User: The target is a bacterial excinuclease ABC subunit C domain-containing protein.

Target sequence: MTTPGDTPWTVYIIEASDGRLYTGITTDPDRRLAQHKQGKGAKFFRGRTPKAMRYTESQPDHSSALKREMTIKRLTRSQKLALINDQPQPNNQPDPG

Starting nanobody, numbered sequentially: EVQLVESGGGLVQAGGSLRLFCAASGFTVSDNSMAWLRQAPGKRREWVALIYSSGRTRYADSVKDRFTISRDNAKNTVSLQMNSLKPEDTAIYFCARGGDYGYELWGQGTQVTVSS

Computed backbone of the complex, before any changes:
């Protein structure tokens, strides 16, 4: 549930071809994933292919998204995987589109 | 040049319906995230509905199941169908083009007034 007055931001984790996990934010997750796949995104994907957006969550504004991104980036791989595995099922999609 | 022009606003009774249109020029609507936002007197601007370039849609909780965002790629327009209107929906409604990190381009807005 987003707060009135704010745009929906997505905080996400992408699994790369080598199994490494990338954390980012965006207001258009579908386009951002495509940009990463096309080599127009983060340097992290130079030499590794984005596979899947394994985790997404909504944040009500840019500031909250940045804060959450920073928190997730500090997690260990185990902690990130725990976050991914704790997502709701069977509809393992973030915020309905 | 590059611009967004909203239309279709007006006065409508509570419980009624209204359809807003946003005409885009200088770029292709379907290549972008497009959104409707609104601003009521004395309040900050809030997002209402969003359609991603993929076609997936998002809605604010306050309008979910009453409003529908759509686009017409042949006419290069975005529209907002507003049903079951309430006085609280009274606002200036803006069309916006989204980027990867927020909104990049705004229209001038169109007034919607819902009388009780």

Model: Every structure and outcome here is computed by a model, with no binding measured.

User: The nanobody's Y103, in CDR3, rests against target T7. What does Y103M do?

Model: Predicted affinity is essentially unchanged. Methionine also rests against T7, so a ring seems unnecessary for that contact. The starting sequence remains the template, the best design so far, on which each mutation is made.

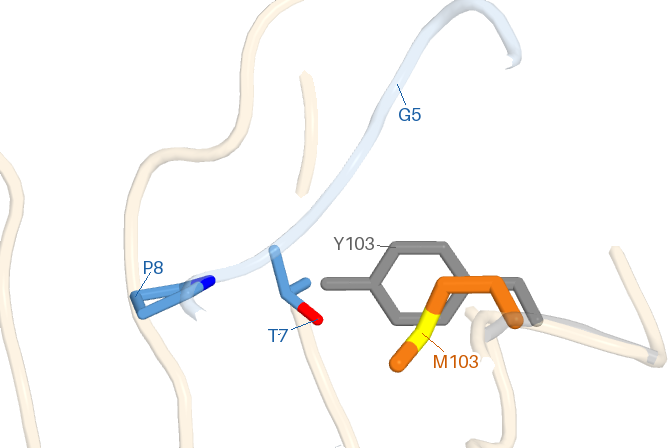
Y103M near target G5, T7 and P8, with the old side chain gray, the new one orange and target residues blue. Dashes in these pictures mark polar contacts in a single prediction; the discussion ignores those that don't recur across predictions.

User: In CDR2, R58 lies against target P8 and G97. How does R58T fare?

Model: The mutation is computed to be neutral and is not kept. Threonine has no lasting contact with the target, suggesting that those arginine contacts add little.

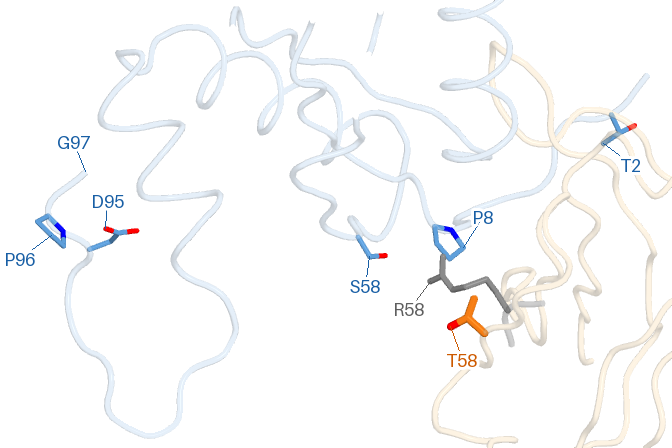
R58T with target P8, S58 and G97.

User: S54, also in CDR2, touches and hydrogen-bonds to target D30. What about S54G?

Model: Predicted affinity holds steady, and the template keeps serine. Glycine bonds to D30 through its backbone, which may make up for the missing hydroxyl.

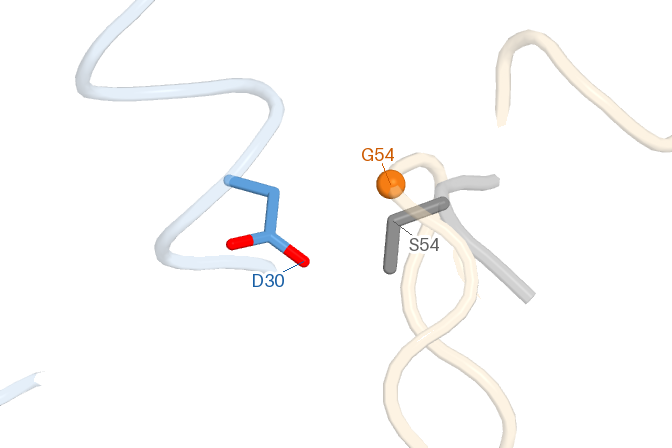
S54G beside target D30.

User: CDR3's Y101 sits against target W9 and T26, hydrogen-bonds to R32, and bonds through its backbone to T27. What happens with Y101F?

Model: Predicted affinity increases, and this design becomes the template. Phenylalanine keeps the W9 contact and T27 bond, and now leans on R32. Nanobody R58 gains a hydrogen bond to target S58, and nanobody G98 a backbone bond to target R31. The site probably suits an aromatic ring better without a polar tip.

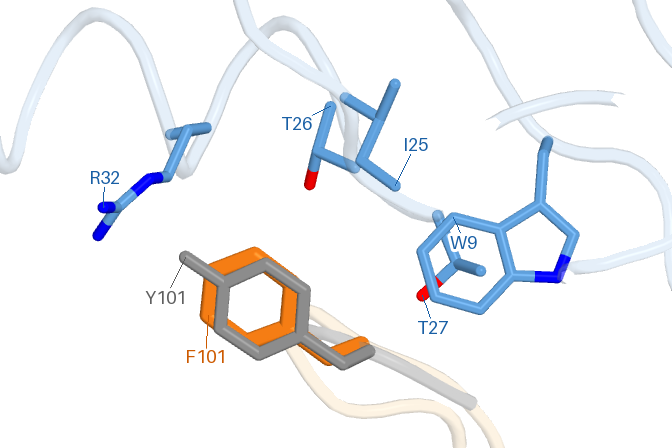
Y101F among target W9, T26, T27 and R32.

User: With F101 against target W9 and R32 and bonded to T27, what does F101L do?

Model: It is computed to be unfavorable, so F101 stays. Leucine only grazes target W9 and H62, and the neighboring nanobody D100 loses backbone bonds to target T26 and T27. A branched side chain apparently cannot seat the loop as the flat ring does.

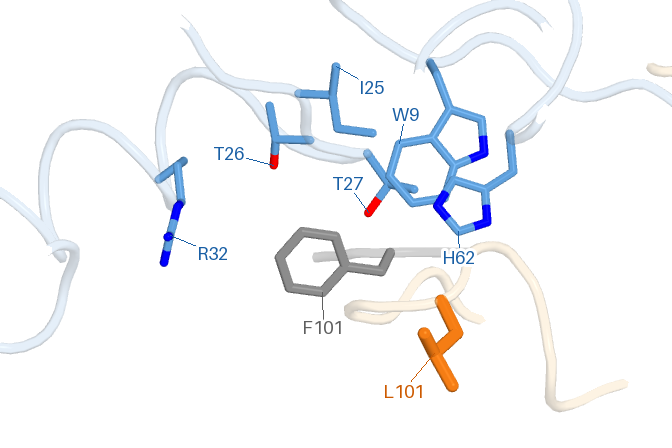
F101L with target W9, T27, R32 and H62.

User: L50 in CDR2 contacts target P8. How about L50R?

Model: Predicted affinity decreases sharply, and the mutation is dropped. The model cannot place this nanobody reliably, so its contacts are unknown. A long, charged side chain plausibly fits poorly against the nonpolar proline ring.

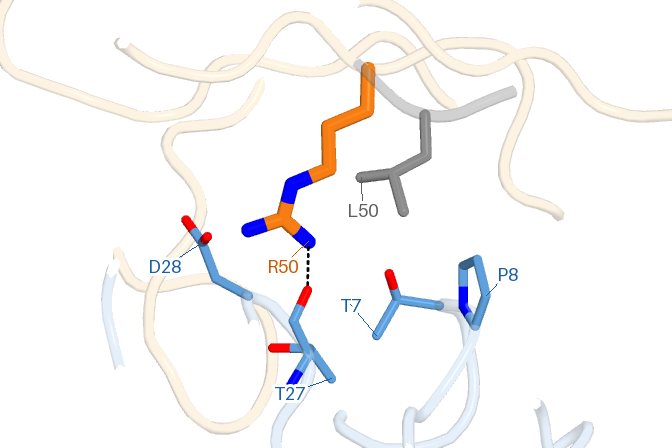
L50R near target T7 and P8.

User: One design combines M34I in CDR1 with G98L in CDR3. M34 has no regular target contact, while G98's backbone bonds to target R31. What is the result?

Model: The pair is computed to be favorable, and both mutations enter the template. L98 keeps the R31 bond and adds contact with target P8 and T27, while I34 stays off the interface. Leucine may fill space that glycine leaves empty, but neither mutation is tested alone, so the credit cannot be assigned.

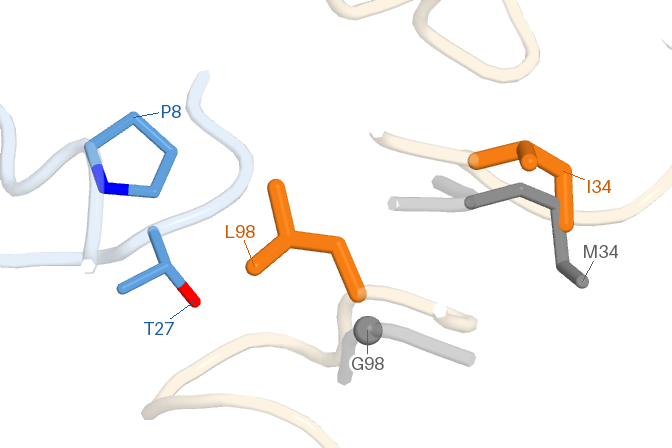
G98L and M34I, with target P8 and T27.

User: In this template, R58 forms a salt bridge with target D95 and touches G97. What does R58E do?

Model: Predicted affinity decreases, so arginine stays. Glutamate merely brushes target P8, and nanobody Y52 and L98 lose contact with target P29 and P8, respectively. Since threonine is tolerated in the starting design, a negative charge near D95 is a likelier problem than the loss of arginine.

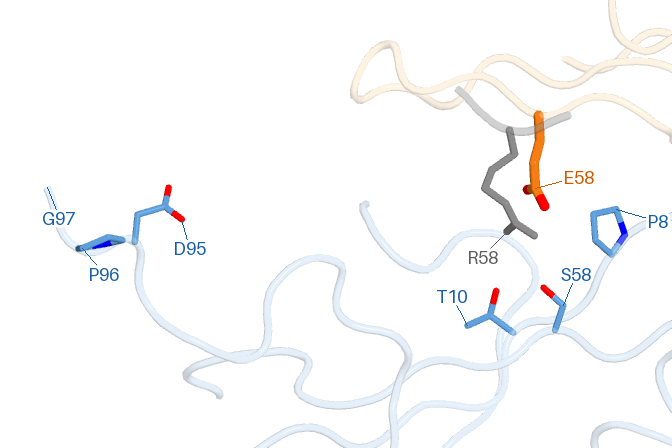
R58E with target P8, D95 and G97.

User: N32 in CDR1 makes only glancing contact with target R31. And N32E?

Model: This mutation is computed to be favorable and joins the template. Glutamate forms a salt bridge with R31, and nanobody G99 gains a backbone bond to the same arginine. Pairing opposite charges at this helix likely explains the gain.

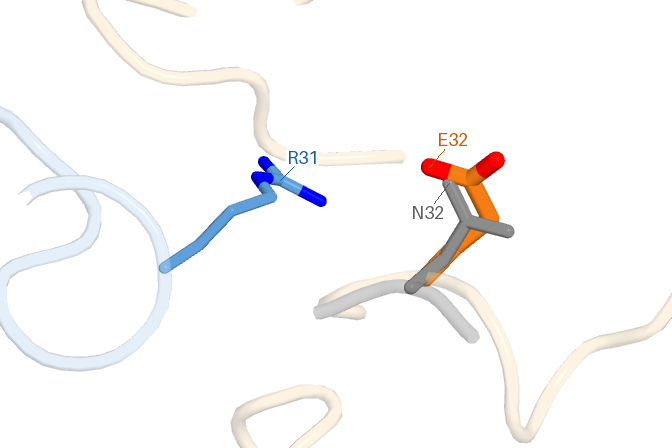
N32E beside target R31.

User: G102 in CDR3 bonds to target T27 through its backbone. What happens with G102Y?

Model: Predicted affinity decreases steeply, and glycine is retained. Tyrosine finds no stable contact, the nanobody sits differently, and its W47 and L50 lose contact with target T7 and P8. The loop probably needs glycine's small size or backbone flexibility.

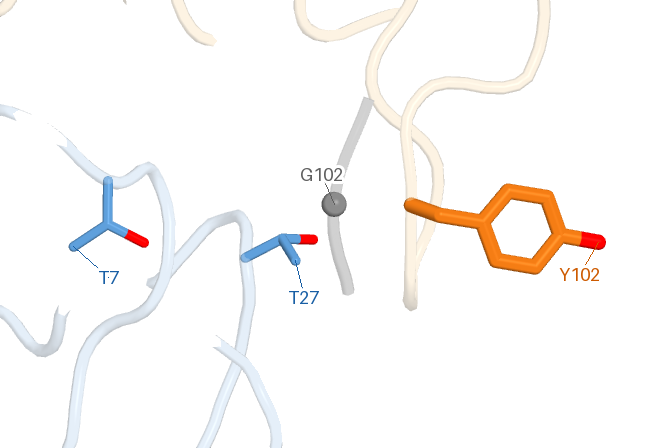
G102Y near target T7 and T27.

User: L98 nestles against target P8 and T27, with a backbone bond to R31. How does L98E fare?

Model: It is computed to be strongly unfavorable, so leucine stays. No trustworthy arrangement of the complex emerges. Burying a charge beside P8 is a plausible cause, though there are no contacts to confirm it.

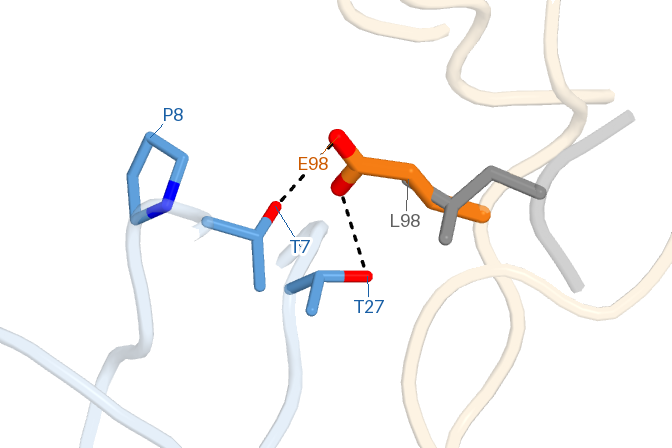
L98E with target T7, P8 and T27.

User: F101 now touches target W9, T26 and R32 and bonds to T27. What about F101A?

Model: A large decrease in predicted affinity leaves the template as it is. Alanine hardly reaches W9, and nanobody G99 loses its bond to target R31. A methyl group seems far too small to replace the ring.

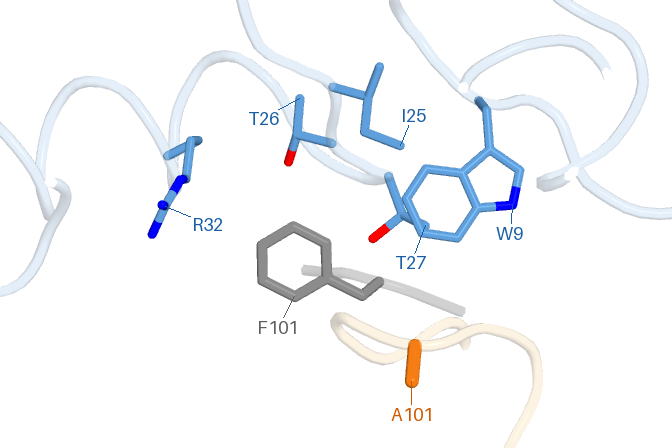
F101A among target W9, T26, T27 and R32.

User: CDR2's R56 makes a salt bridge with target D30. What does R56Y do?

Model: Predicted affinity decreases markedly, and R56 is kept. Tyrosine makes no consistent target contact, and nanobody S54 fits less closely against D30. That aspartate appears to need a positive partner.

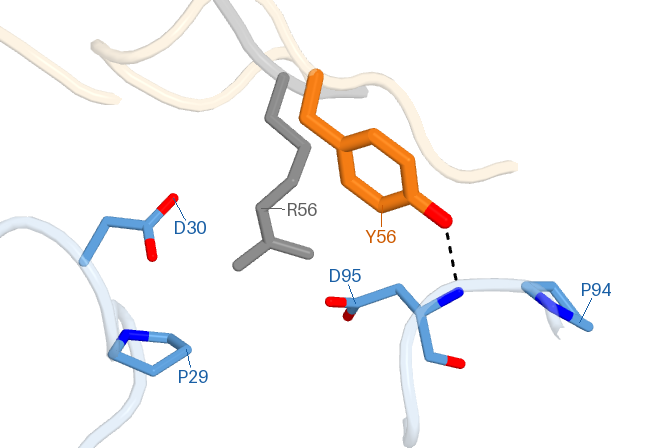
R56Y near target P29 and D30.

User: S54 still touches and hydrogen-bonds to target D30. How about S54Y?

Model: The mutation is computed to be very unfavorable and is discarded. Tyrosine lies against target D30 and R31 but loses the hydrogen bond. Serine and glycine both make that bond, so a small residue able to approach D30 seems to matter more than added surface.

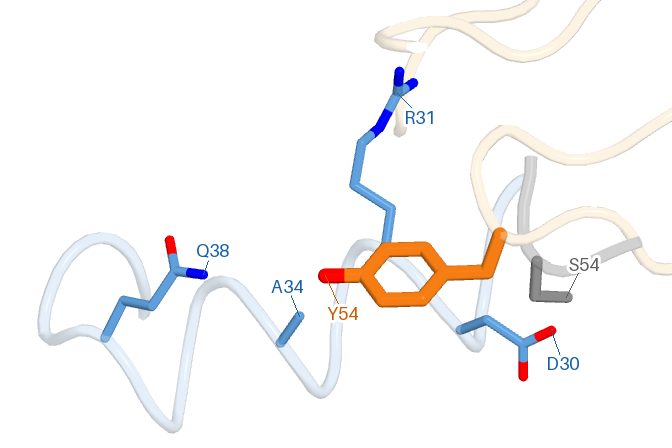
S54Y beside target D30 and R31.

User: Y103 now contacts target D6 and T7 and hydrogen-bonds to D6's backbone. What happens with Y103K?

Model: Predicted affinity decreases substantially, so tyrosine remains. Lysine holds on to nothing, despite the nearby aspartate. The nanobody changes position, and its W47 loses contact with D6 and T7. Given methionine's tolerance in the starting design, this position probably needs uncharged bulk.

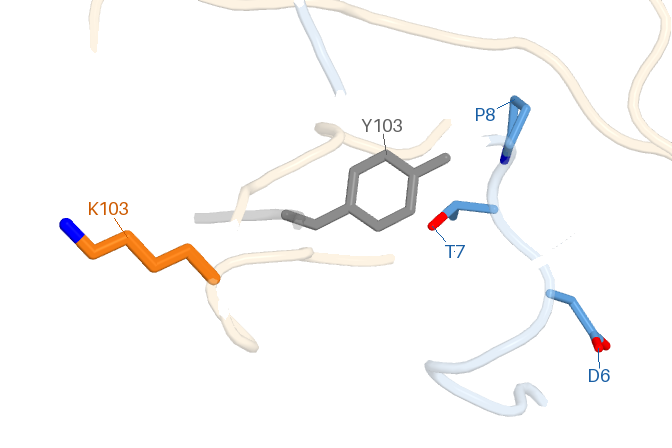
Y103K with target D6, T7 and P8.

User: What does F101M do, replacing the ring that meets target W9, T26 and R32?

Model: It is computed to be highly unfavorable, and F101 stays. Methionine only skims target W9 and H62, and nanobody G99 loses its bond to target R31. Together with leucine and alanine, this suggests that aromatic shape matters beyond hydrophobicity.

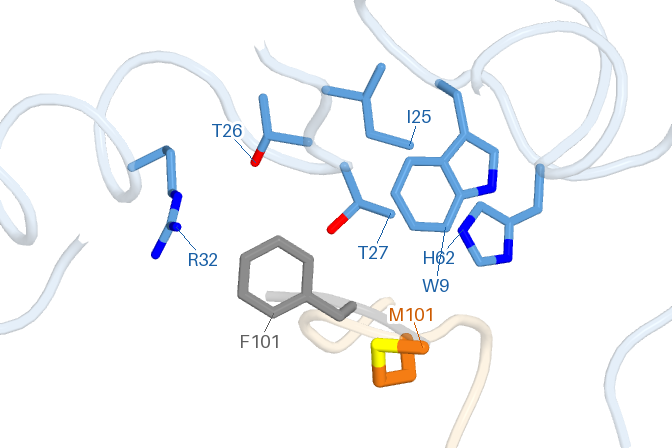
F101M with target W9, T26, R32 and H62.

User: Y52 in CDR2 covers target D28 and P29. How does Y52E fare?

Model: Predicted affinity decreases greatly, and the template is unchanged. Glutamate sits near the negative D28, the nanobody moves, and its S54 and R56 lose their hydrogen bond and salt bridge to target D30. Repulsion and the missing ring probably both contribute.

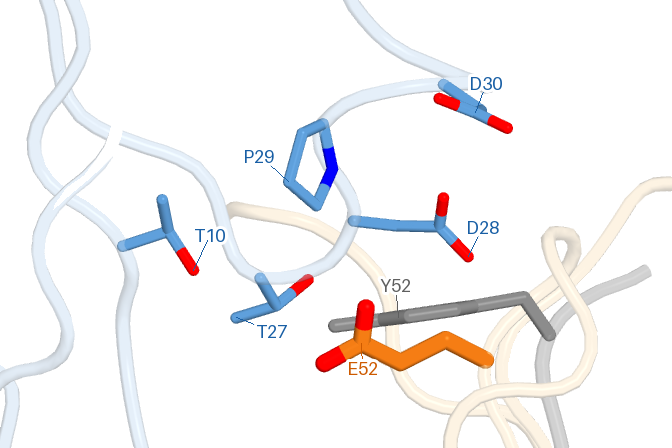
Y52E near target D28, P29 and D30.

User: Which design is best overall?

Model: The one carrying N32E, M34I, G98L and Y101F. Its predicted affinity is far above the start's, and its interface is modelled with confidence.

Its sequence is: EVQLVESGGGLVQAGGSLRLFCAASGFTVSDESIAWLRQAPGKRREWVALIYSSGRTRYADSVKDRFTISRDNAKNTVSLQMNSLKPEDTAIYFCARLGDFGYELWGQGTQVTVSS

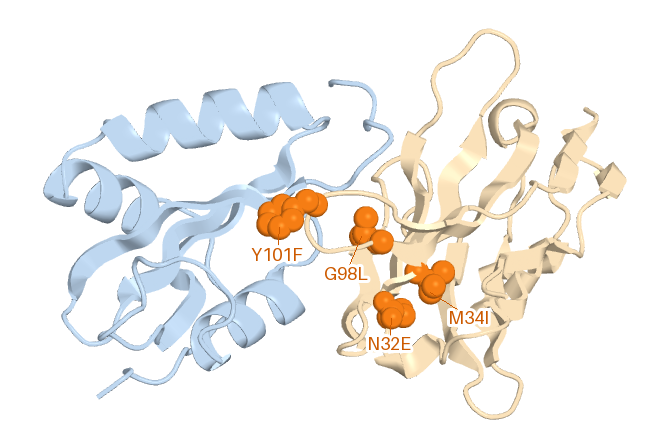
The final complex, with the target pale blue, the nanobody pale orange and side chains that differ from the start as orange spheres.

User: What does this target want from a binder?

Model: The predictions favor a CDR3 whose backbone, from 99 to 102, hydrogen-bonds to target T27. Within it, they favor phenylalanine at 101 against target W9, T26 and R32, and glycine at 102.

Around the target's D6, T7 and P8 loop, they favor uncharged, largely nonpolar side chains: the nanobody's L50, L98 and Y103, alongside framework W47, which is never varied.

At the target's helix, they favor complementary charges. Nanobody E32 and the likewise unvaried D100 pair with target R31, while nanobody R56 pairs with target D30, supported by a small residue at 54. Nanobody Y52 covers target D28 and P29.

They disfavor arginine at 50, glutamate at 52, 58 or 98, lysine at 103, tyrosine at 54, 56 or 102, and nonaromatic replacements at 101.